The target, a putative pre-16S rRNA nuclease from the Terrabacteria group (possibly one domain of it): MIYLGLDLGSKTLGISISDRTSTIATSLDVIRYKDYDDLLESLSKIVIERKVDSFVLGNPINLDGSLSKRSEETFKFKKLLEEKFSKDVYMQDERLSTVEAERILISNDTKRKNRKKVIDKVAATIILQGYLDRSNNEK

The starting binder, a 115-residue nanobody numbered sequentially along its chain: QVQLVESGGGLVQAGGSLRLSCAASGFTFPIYAAYWYRQAPGKEREWVAAIFLNGSITEYADSVKGRFTISRDNAKNTVYLQMNSLKPEDTAVYYCYVISDNPYWGQGTQVTVSA

This is the structural model for those sequences.
Amino acid sequence: MIYLGLDLGSKTLGISISDRTSTIATSLDVIRYKDYDDLLESLSKIVIERKVDSFVLGNPINLDGSLSKRSEETFKFKKLLEEKFSKDVYMQDERLSTVEAERILISNDTKRKNRKKVIDKVAATIILQGYLDRSNNEK
Amino acid sequence: QVQLVESGGGLVQAGGSLRLSCAASGFTFPIYAAYWYRQAPGKEREWVAAIFLNGSITEYADSVKGRFTISRDNAKNTVYLQMNSLKPEDTAVYYCYVISDNPYWGQGTQVTVSA
Repeated sequence: MIYLGLDLGSKTLGISISDRTSTIATSLDVIRYKDYDDLLESLSKIVIERKVDSFVLGNPINLDGSLSKRSEETFKFKKLLEEKFSKDVYMQDERLSTVEAERILISNDTKRKNRKKVIDKVAATIILQGYLDRSNNEK
Repeated sequence: QVQLVESGGGLVQAGGSLRLSCAASGFTFPIYAAYWYRQAPGKEREWVAAIFLNGSITEYADSVKGRFTISRDNAKNTVYLQMNSLKPEDTAVYYCYVISDNPYWGQGTQVTVSA
């Protein structure tokens, strides 16, 4: 089963993909988007080309495990994915504060934009890897 | 050149302890997440533990909770797995896996726990 891992930002979507054994996540792309219609069209091409079976969408929870204000927008995106692709979308509750803190530091240093692109990919990969590990542990 | 080198494996009696190390060199980006996996003969590779950039966020497989502790030393760019109260079912090759600018695997270190 091939999963697509997603890290939804305000202007970007970080994308990762699993292997066919659903064991290892790897970075795939970071898409810059204007609106969700533009984003869903870009995703449609990936879903078809890579024969994606399901999605894993990061849920940006607070360090203490409470829901963040961004979670509402993320659940809205979950519904759009389900409607567009008719595929299961699993939420991965992540304490991404470490990765988010690094992302903020890199963003404030505009001369390190190559590093920012890497961290955006890494976030999606960490989200998907966490889901795969938990899923395989429960077997 | 990027390298991950595991060490600290070996033969130990049940109830004993081992400390595995995964030394990273040649990285120009931080290790954002690090993991230990293990593979017993004839079995699929399974996740053991995870640690994230600041070192305070850790996760464990149910089979090792309370016995194993993952840690990291950012100054040495090294990830550790302290394994206590070892059981014969912990016998496996243990692999270090890190996510930095790309994912990277170590070559593995053998842990053998005798009754």

The site is largely helical. At the outset, the nanobody's CDR loops cover a greasy patch around target Val118, Val122 and Ile126, while its framework meets target Ile24 and the polar Gln129, Asp133 and Asn137. All structures and binding changes here come from computation, not experiment.

Trial 1 combines p.Tyr35Ser, p.Leu53Met and p.Ser100Ala, and is predicted to weaken binding. Originally, binder Tyr35 rests against target Gln129, binder Leu53 meets target Glu102, and binder Ser100 grazes the greasy patch. The variant has no reliable placement, so the cause is unclear, and the starting design remains the running best.

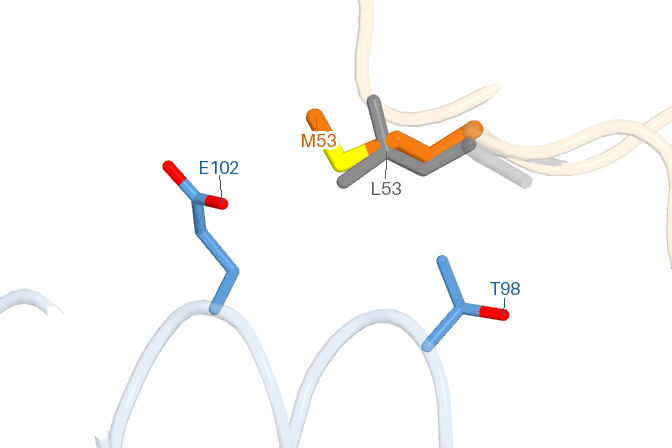
The p.Leu53Met replacement overlaid on the earlier pose near target Thr98 and Glu102, with the old side chain gray, the new one orange and target residues blue. Throughout, dashed lines are the polar contacts of just the one model drawn; a bond that most other predictions lack is treated as absent in the text.

Trial 2, p.Phe52Tyr with p.Asp101Glu, is predicted to stabilize the complex greatly. In CDR2, Tyr52 keeps the ring contact with target Ile126 and adds Thr98. In CDR3, Glu101 settles against target Val118, and its backbone hydrogen bonds to target Lys121. Both replacements extend a side chain while preserving its character, which may improve the fit, although binder Tyr97 loses a hydrogen bond. The pair becomes part of the running best.

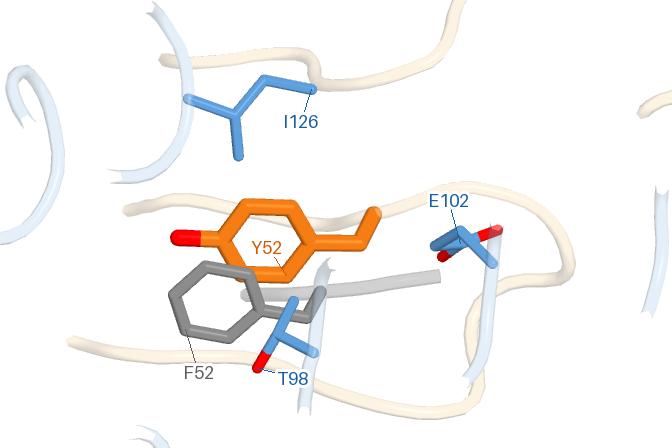
The p.Phe52Tyr replacement beside target Thr98, Glu102 and Ile126.

In trial 3, p.Phe29Tyr and p.Pro103Gln are computed to be favorable. Binder residue 29 touches target Val118 either way. The visible change is in CDR3: Pro103 has no lasting contact, whereas Gln103 lies against target Thr26, Ser27 and Thr125 and hydrogen bonds to Ser27, including its backbone. An amide can donate and accept hydrogen bonds, which plausibly suits this polar strand. Binder Tyr97 also regains its bond to the backbone of target Ala25. Both replacements carry forward.

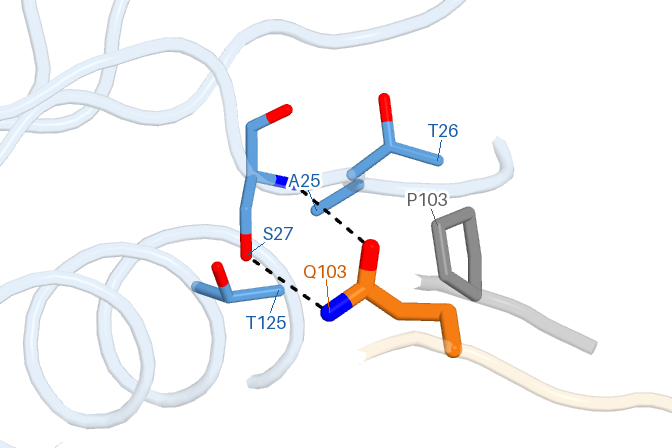
The p.Pro103Gln replacement with target Ala25, Thr26, Ser27 and Thr125.

Trial 4 introduces p.Tyr35Lys and p.Ser100Leu, which are predicted to weaken binding sharply. Binder Lys35 trades the contact with target Gln129 for a salt bridge to Asp133, while binder Leu100 only brushes target Val122, as serine did. Binder Tyr37 and Tyr97 both leave target Ile24. The new charge pair may not repay such losses, and the variant is dropped.

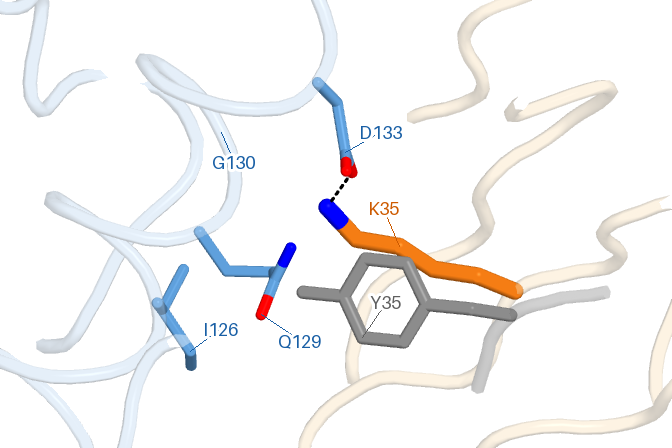
The p.Tyr35Lys replacement near target Ile126, Gln129, Gly130 and Asp133.

With p.Leu53Ile and p.Ile99Val, trial 5 is predicted to leave binding essentially unchanged. Binder Leu53 has by now lost steady contact, and isoleucine there reaches target Glu102 and Leu105. The shorter Val99 in CDR3 keeps target Thr125 but gives up Val122 and Ile126. Gain and loss may cancel, and the running best stands.

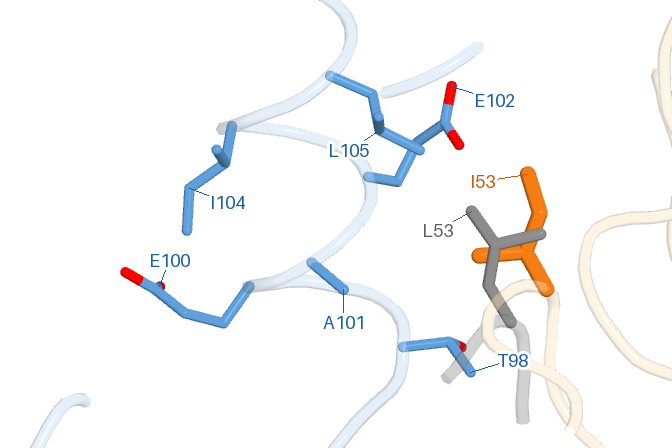
The p.Leu53Ile replacement among target Thr98, Glu100, Ala101, Glu102, Ile104 and Leu105.

Trial 6 pairs p.Ala33Met with p.Ser100Asp and is computed to be highly unfavorable. Binder Ala33 sits against target Ile126, and binder Ser100 skims target Val122. Extra bulk at the first position or charge beside a greasy residue at the second could be costly, but no dependable structure emerges to check either idea. Neither is kept.

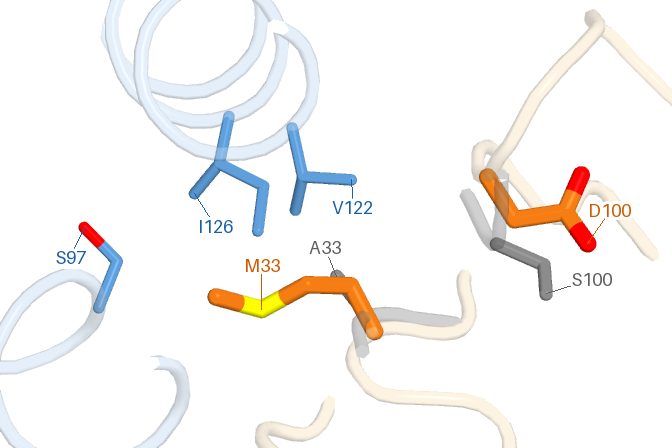
The p.Ala33Met and p.Ser100Asp replacements overlaid on the earlier pose, with target Ser97, Val122 and Ile126.

For trial 7, p.Pro30Tyr and p.Tyr97Met are predicted to destabilize the complex severely. Binder residue 30 makes no steady contact in either form. Binder Tyr97 leans on target Ile24 and bonds to the Ala25 backbone, whereas methionine, lacking the ring and hydroxyl, touches Gln129 instead. Binder Gln103 switches its hydrogen bonding from target Ser27 to Ala25, suggesting that these CDR3 anchors depend on each other. The running best stays.

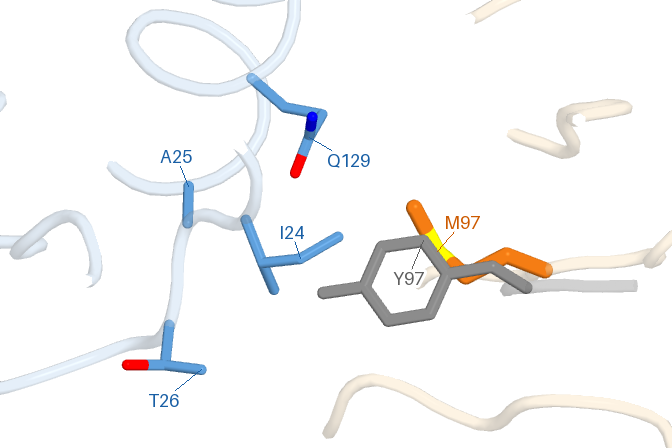
The p.Tyr97Met replacement with target Ile24, Ala25, Thr26 and Gln129.

Trial 8 restores starting residues through p.Tyr52Phe, p.Glu101Asp and p.Gln103Pro, and predicted binding weakens greatly. Binder Tyr52 and Glu101 touch the target only lightly in the running best, while Gln103 bonds to target Ser27. That makes the glutamine the likeliest loss, though the variant cannot be placed with confidence and is set aside.

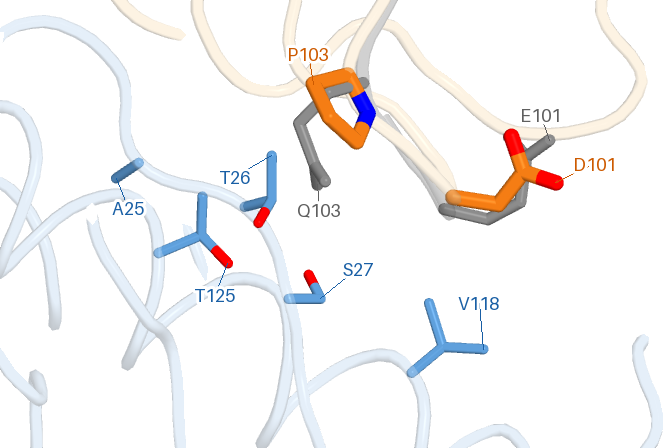
The p.Gln103Pro and p.Glu101Asp replacements near target Ala25, Thr26, Ser27, Val118 and Thr125.

Trial 9, p.Ile57Tyr with p.Gln103Pro, is computed to be strongly unfavorable. Binder residue 57 stays clear of the target before and after. Binder Pro103 cannot donate a hydrogen bond and merely grazes target Thr26, with the Ser27 bonds gone. Binder Asp62 also lets go of target Asn137. This strengthens the case for Gln103, which stays, without isolating its effect.

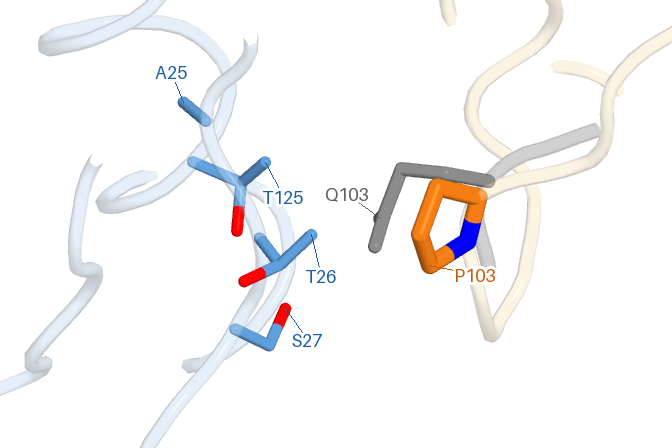
The p.Gln103Pro replacement beside target Ala25, Thr26, Ser27 and Thr125.

In trial 10, p.Tyr29Phe, p.Tyr52Phe and p.Asn54Asp are predicted to destabilize the complex. Binder Phe29 still meets target Val118, binder Phe52 sits more firmly against target Thr98 and Ile126, and binder residue 54 remains out of contact. A salt bridge even appears between binder Glu59 and target Arg95. These contacts do not explain the setback, and the variant is discarded.

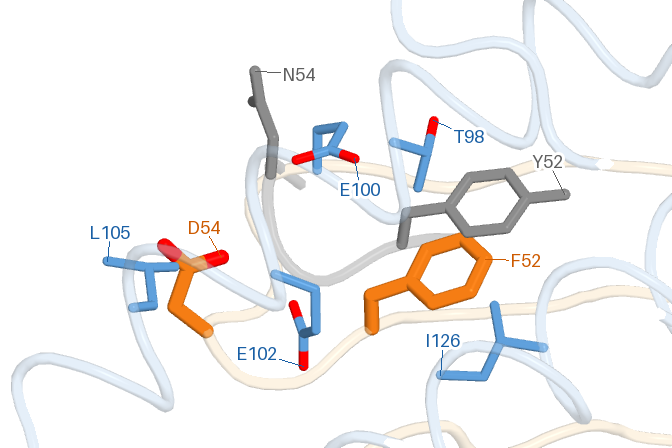
The p.Tyr52Phe and p.Asn54Asp replacements with target Thr98, Glu100, Glu102, Leu105 and Ile126.

Trial 11 makes p.Pro30Val and p.Tyr97Asn, and the computed effect is unfavorable. Binder Val30 gains a faint touch on target Arg115, but binder Asn97 loses both target Ile24 and Ala25. Binder Gln103 again loses its bond to the target's Ser27 backbone. Asparagine can hydrogen bond, but probably lacks tyrosine's reach. Despite new contacts elsewhere, the running best holds.

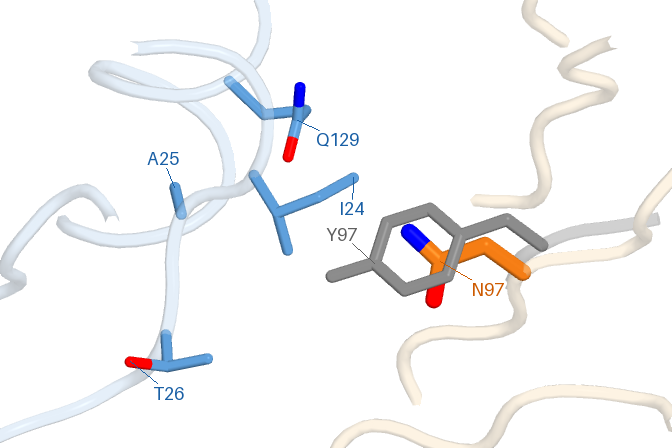
The p.Tyr97Asn replacement near target Ile24, Ala25, Thr26 and Gln129.

Together, p.Ala33Ser, p.Tyr35Leu and p.Ser100Arg in trial 12 are predicted to weaken binding drastically. The original binder residues face target Ile126, Gln129 and Val122, respectively. A hydroxyl and a large charged group may sit poorly beside the greasy patch, but no trustworthy pose is found. All are left behind.

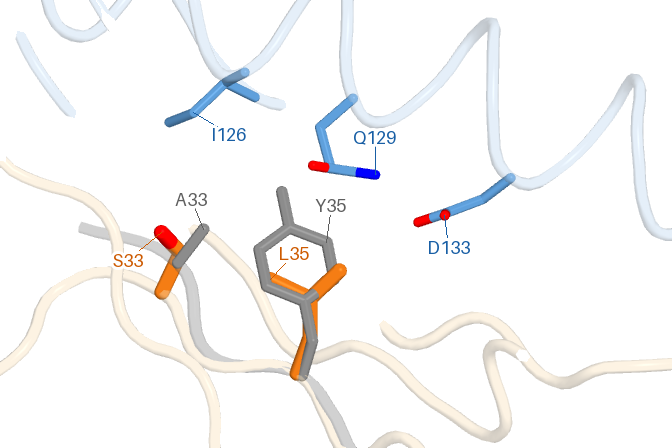
The p.Tyr35Leu and p.Ala33Ser replacements overlaid on the earlier pose, with target Ile126, Gln129 and Asp133.

Trial 13 brings p.Tyr52Val, p.Asn54Arg and p.Gln103Val, with a large predicted destabilization of the complex. The binder loses a ring near target Ile126, gains a charge at a position with no steady contact, and loses the amide facing target Ser27. Valine's side chain cannot hydrogen bond, a plausible cost, but the new arrangement is uncertain. Nothing carries forward.

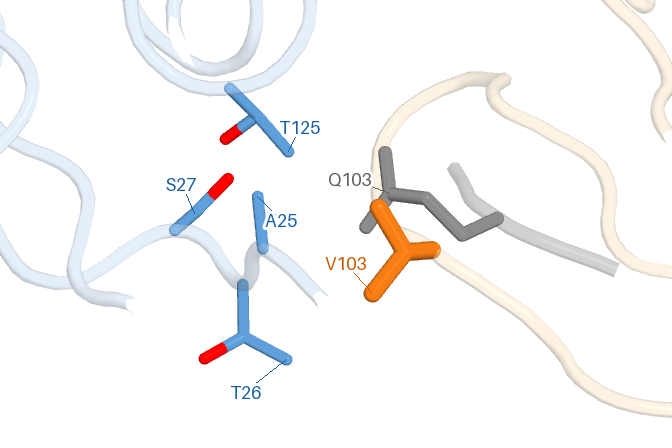
The p.Gln103Val replacement with target Ala25, Thr26, Ser27 and Thr125.

In trial 14, p.Tyr29Phe, p.Tyr32Gly and p.Gln103Pro are computed to be very unfavorable. Binder Tyr29 touches target Val118, and binder Tyr32 covers both Val118 and Val122. Glycine removes that cover just as proline removes the amide facing target Ser27. Either could matter, and this rejected variant yields no reliable structure to distinguish them.

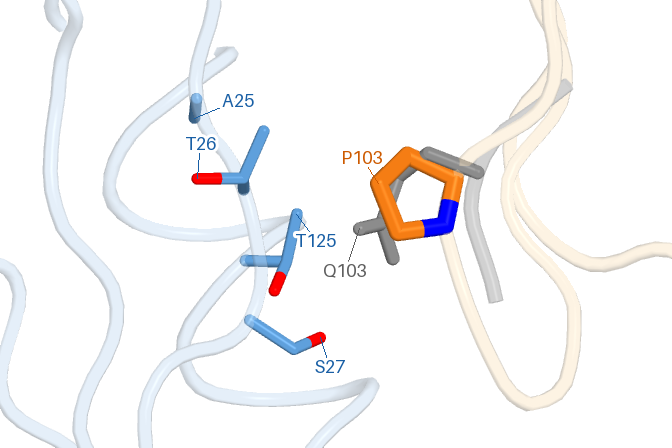
The p.Gln103Pro replacement shown against target Ala25, Thr26, Ser27 and Thr125.

Trial 15 combines p.Tyr32His, p.Ala33Leu and p.Ile99Met, and is predicted to weaken binding greatly. All these binder positions contact the patch formed by target Val118, Val122 and Ile126. A more polar ring, a bulkier neighbor and a more flexible chain could each spoil the fit, though the pose is too uncertain to say. The running best is unchanged.

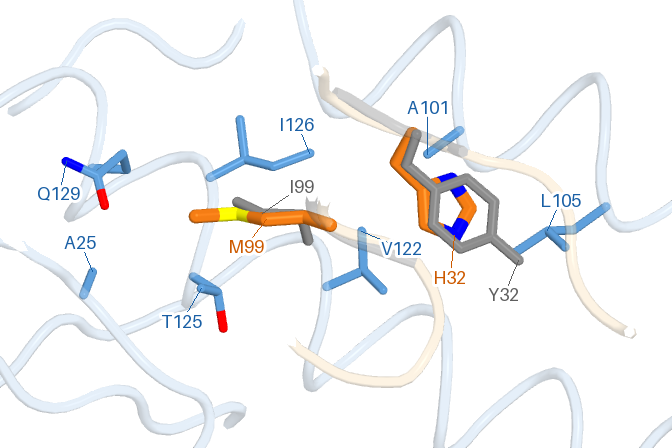
The p.Tyr32His and p.Ile99Met replacements overlaid on the earlier pose, with target Ala25, Ala101, Leu105, Val122, Thr125, Ile126 and Gln129.

Trial 16 makes p.Tyr32Phe, p.Tyr35Pro and p.Thr58Lys, which are predicted to strengthen binding. The pose shifts, and CDR1's Phe32 adds target Ala101, Ile104, Leu105 and Ile126 to its contacts with Val118 and Val122. Shedding the hydroxyl plausibly lets the ring nestle among these nonpolar side chains. Binder Pro35 retains target Gln129, binder Lys58 makes no steady contact, and binder Pro30 now reaches target Ile104 and Asn108. Binder Ala33 leaves target Ile126. The credit cannot be divided, and all three replacements join the running best.

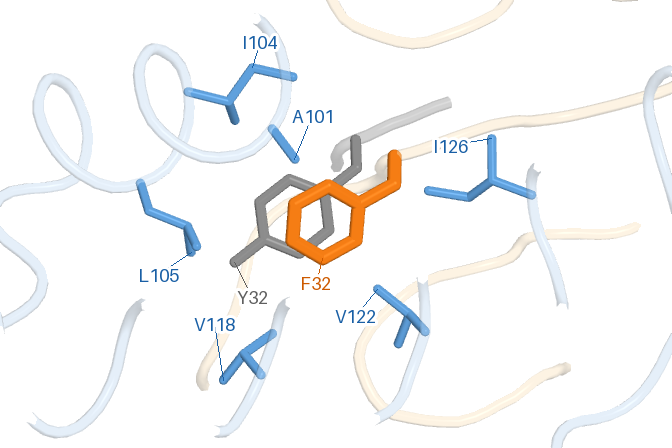
The p.Tyr32Phe replacement among target Ala101, Ile104, Leu105, Val118, Val122 and Ile126.

Trial 17, p.Phe32Trp with p.Tyr97Ile, is predicted to destabilize the complex severely. Tryptophan may be too large for the pocket holding binder Phe32, and isoleucine cannot reproduce binder Tyr97's side-chain hydrogen bonding toward target Ala25. With no dependable placement, both explanations remain tentative, and the variant is dropped.

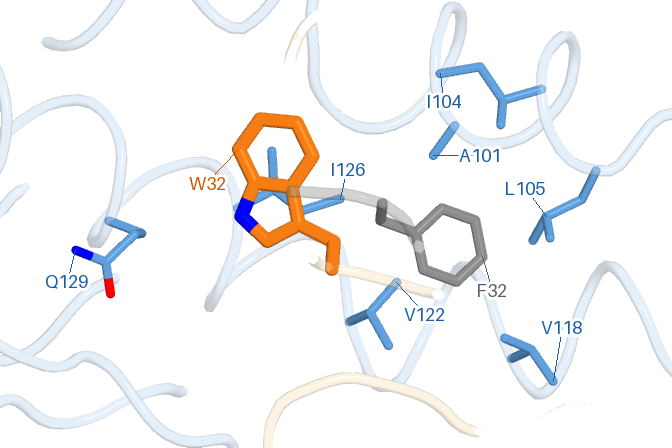
The p.Phe32Trp replacement with target Ala101, Ile104, Leu105, Val118, Val122, Ile126 and Gln129.

The overall best comes from trial 16 and carries p.Phe29Tyr, p.Tyr32Phe, p.Tyr35Pro, p.Phe52Tyr, p.Thr58Lys, p.Asp101Glu and p.Pro103Gln. It has a confidently modelled interface and is predicted to bind far more strongly than the start.

Its sequence: QVQLVESGGGLVQAGGSLRLSCAASGFTYPIFAAPWYRQAPGKEREWVAAIYLNGSIKEYADSVKGRFTISRDNAKNTVYLQMNSLKPEDTAVYYCYVISENQYWGQGTQVTVSA

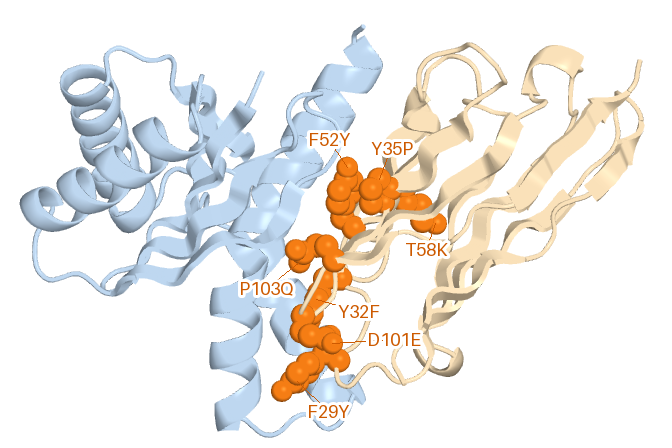
The whole final complex, with the target pale blue, the binder pale orange and side chains that differ from the start as orange spheres.

For this target, the predictions favor a nonpolar center with hydrogen bonds around it. Binder Phe32 fills the hydrophobic pocket between target helices, flanked by Tyr29 and Pro30, while binder Ile99 lies against target Thr125 and Gln129. Along the target's strand, they favor a long aromatic donor, Tyr97, for the Ala25 backbone and an amide, Gln103, for Ser27. On the polar side, binder Tyr52 and Trp47 bond to target Asp133, and binder Tyr37 bonds to target Gln129 and the Thr23 backbone.

The predictions argue against replacing binder Tyr97 or Gln103, and against glycine, histidine or tryptophan at position 32. Every variant altering binder Ala33 or Ser100 also fares worse, and a new salt bridge is no guarantee of improvement. Since replacements always come in groups, these preferences are inferences from combinations.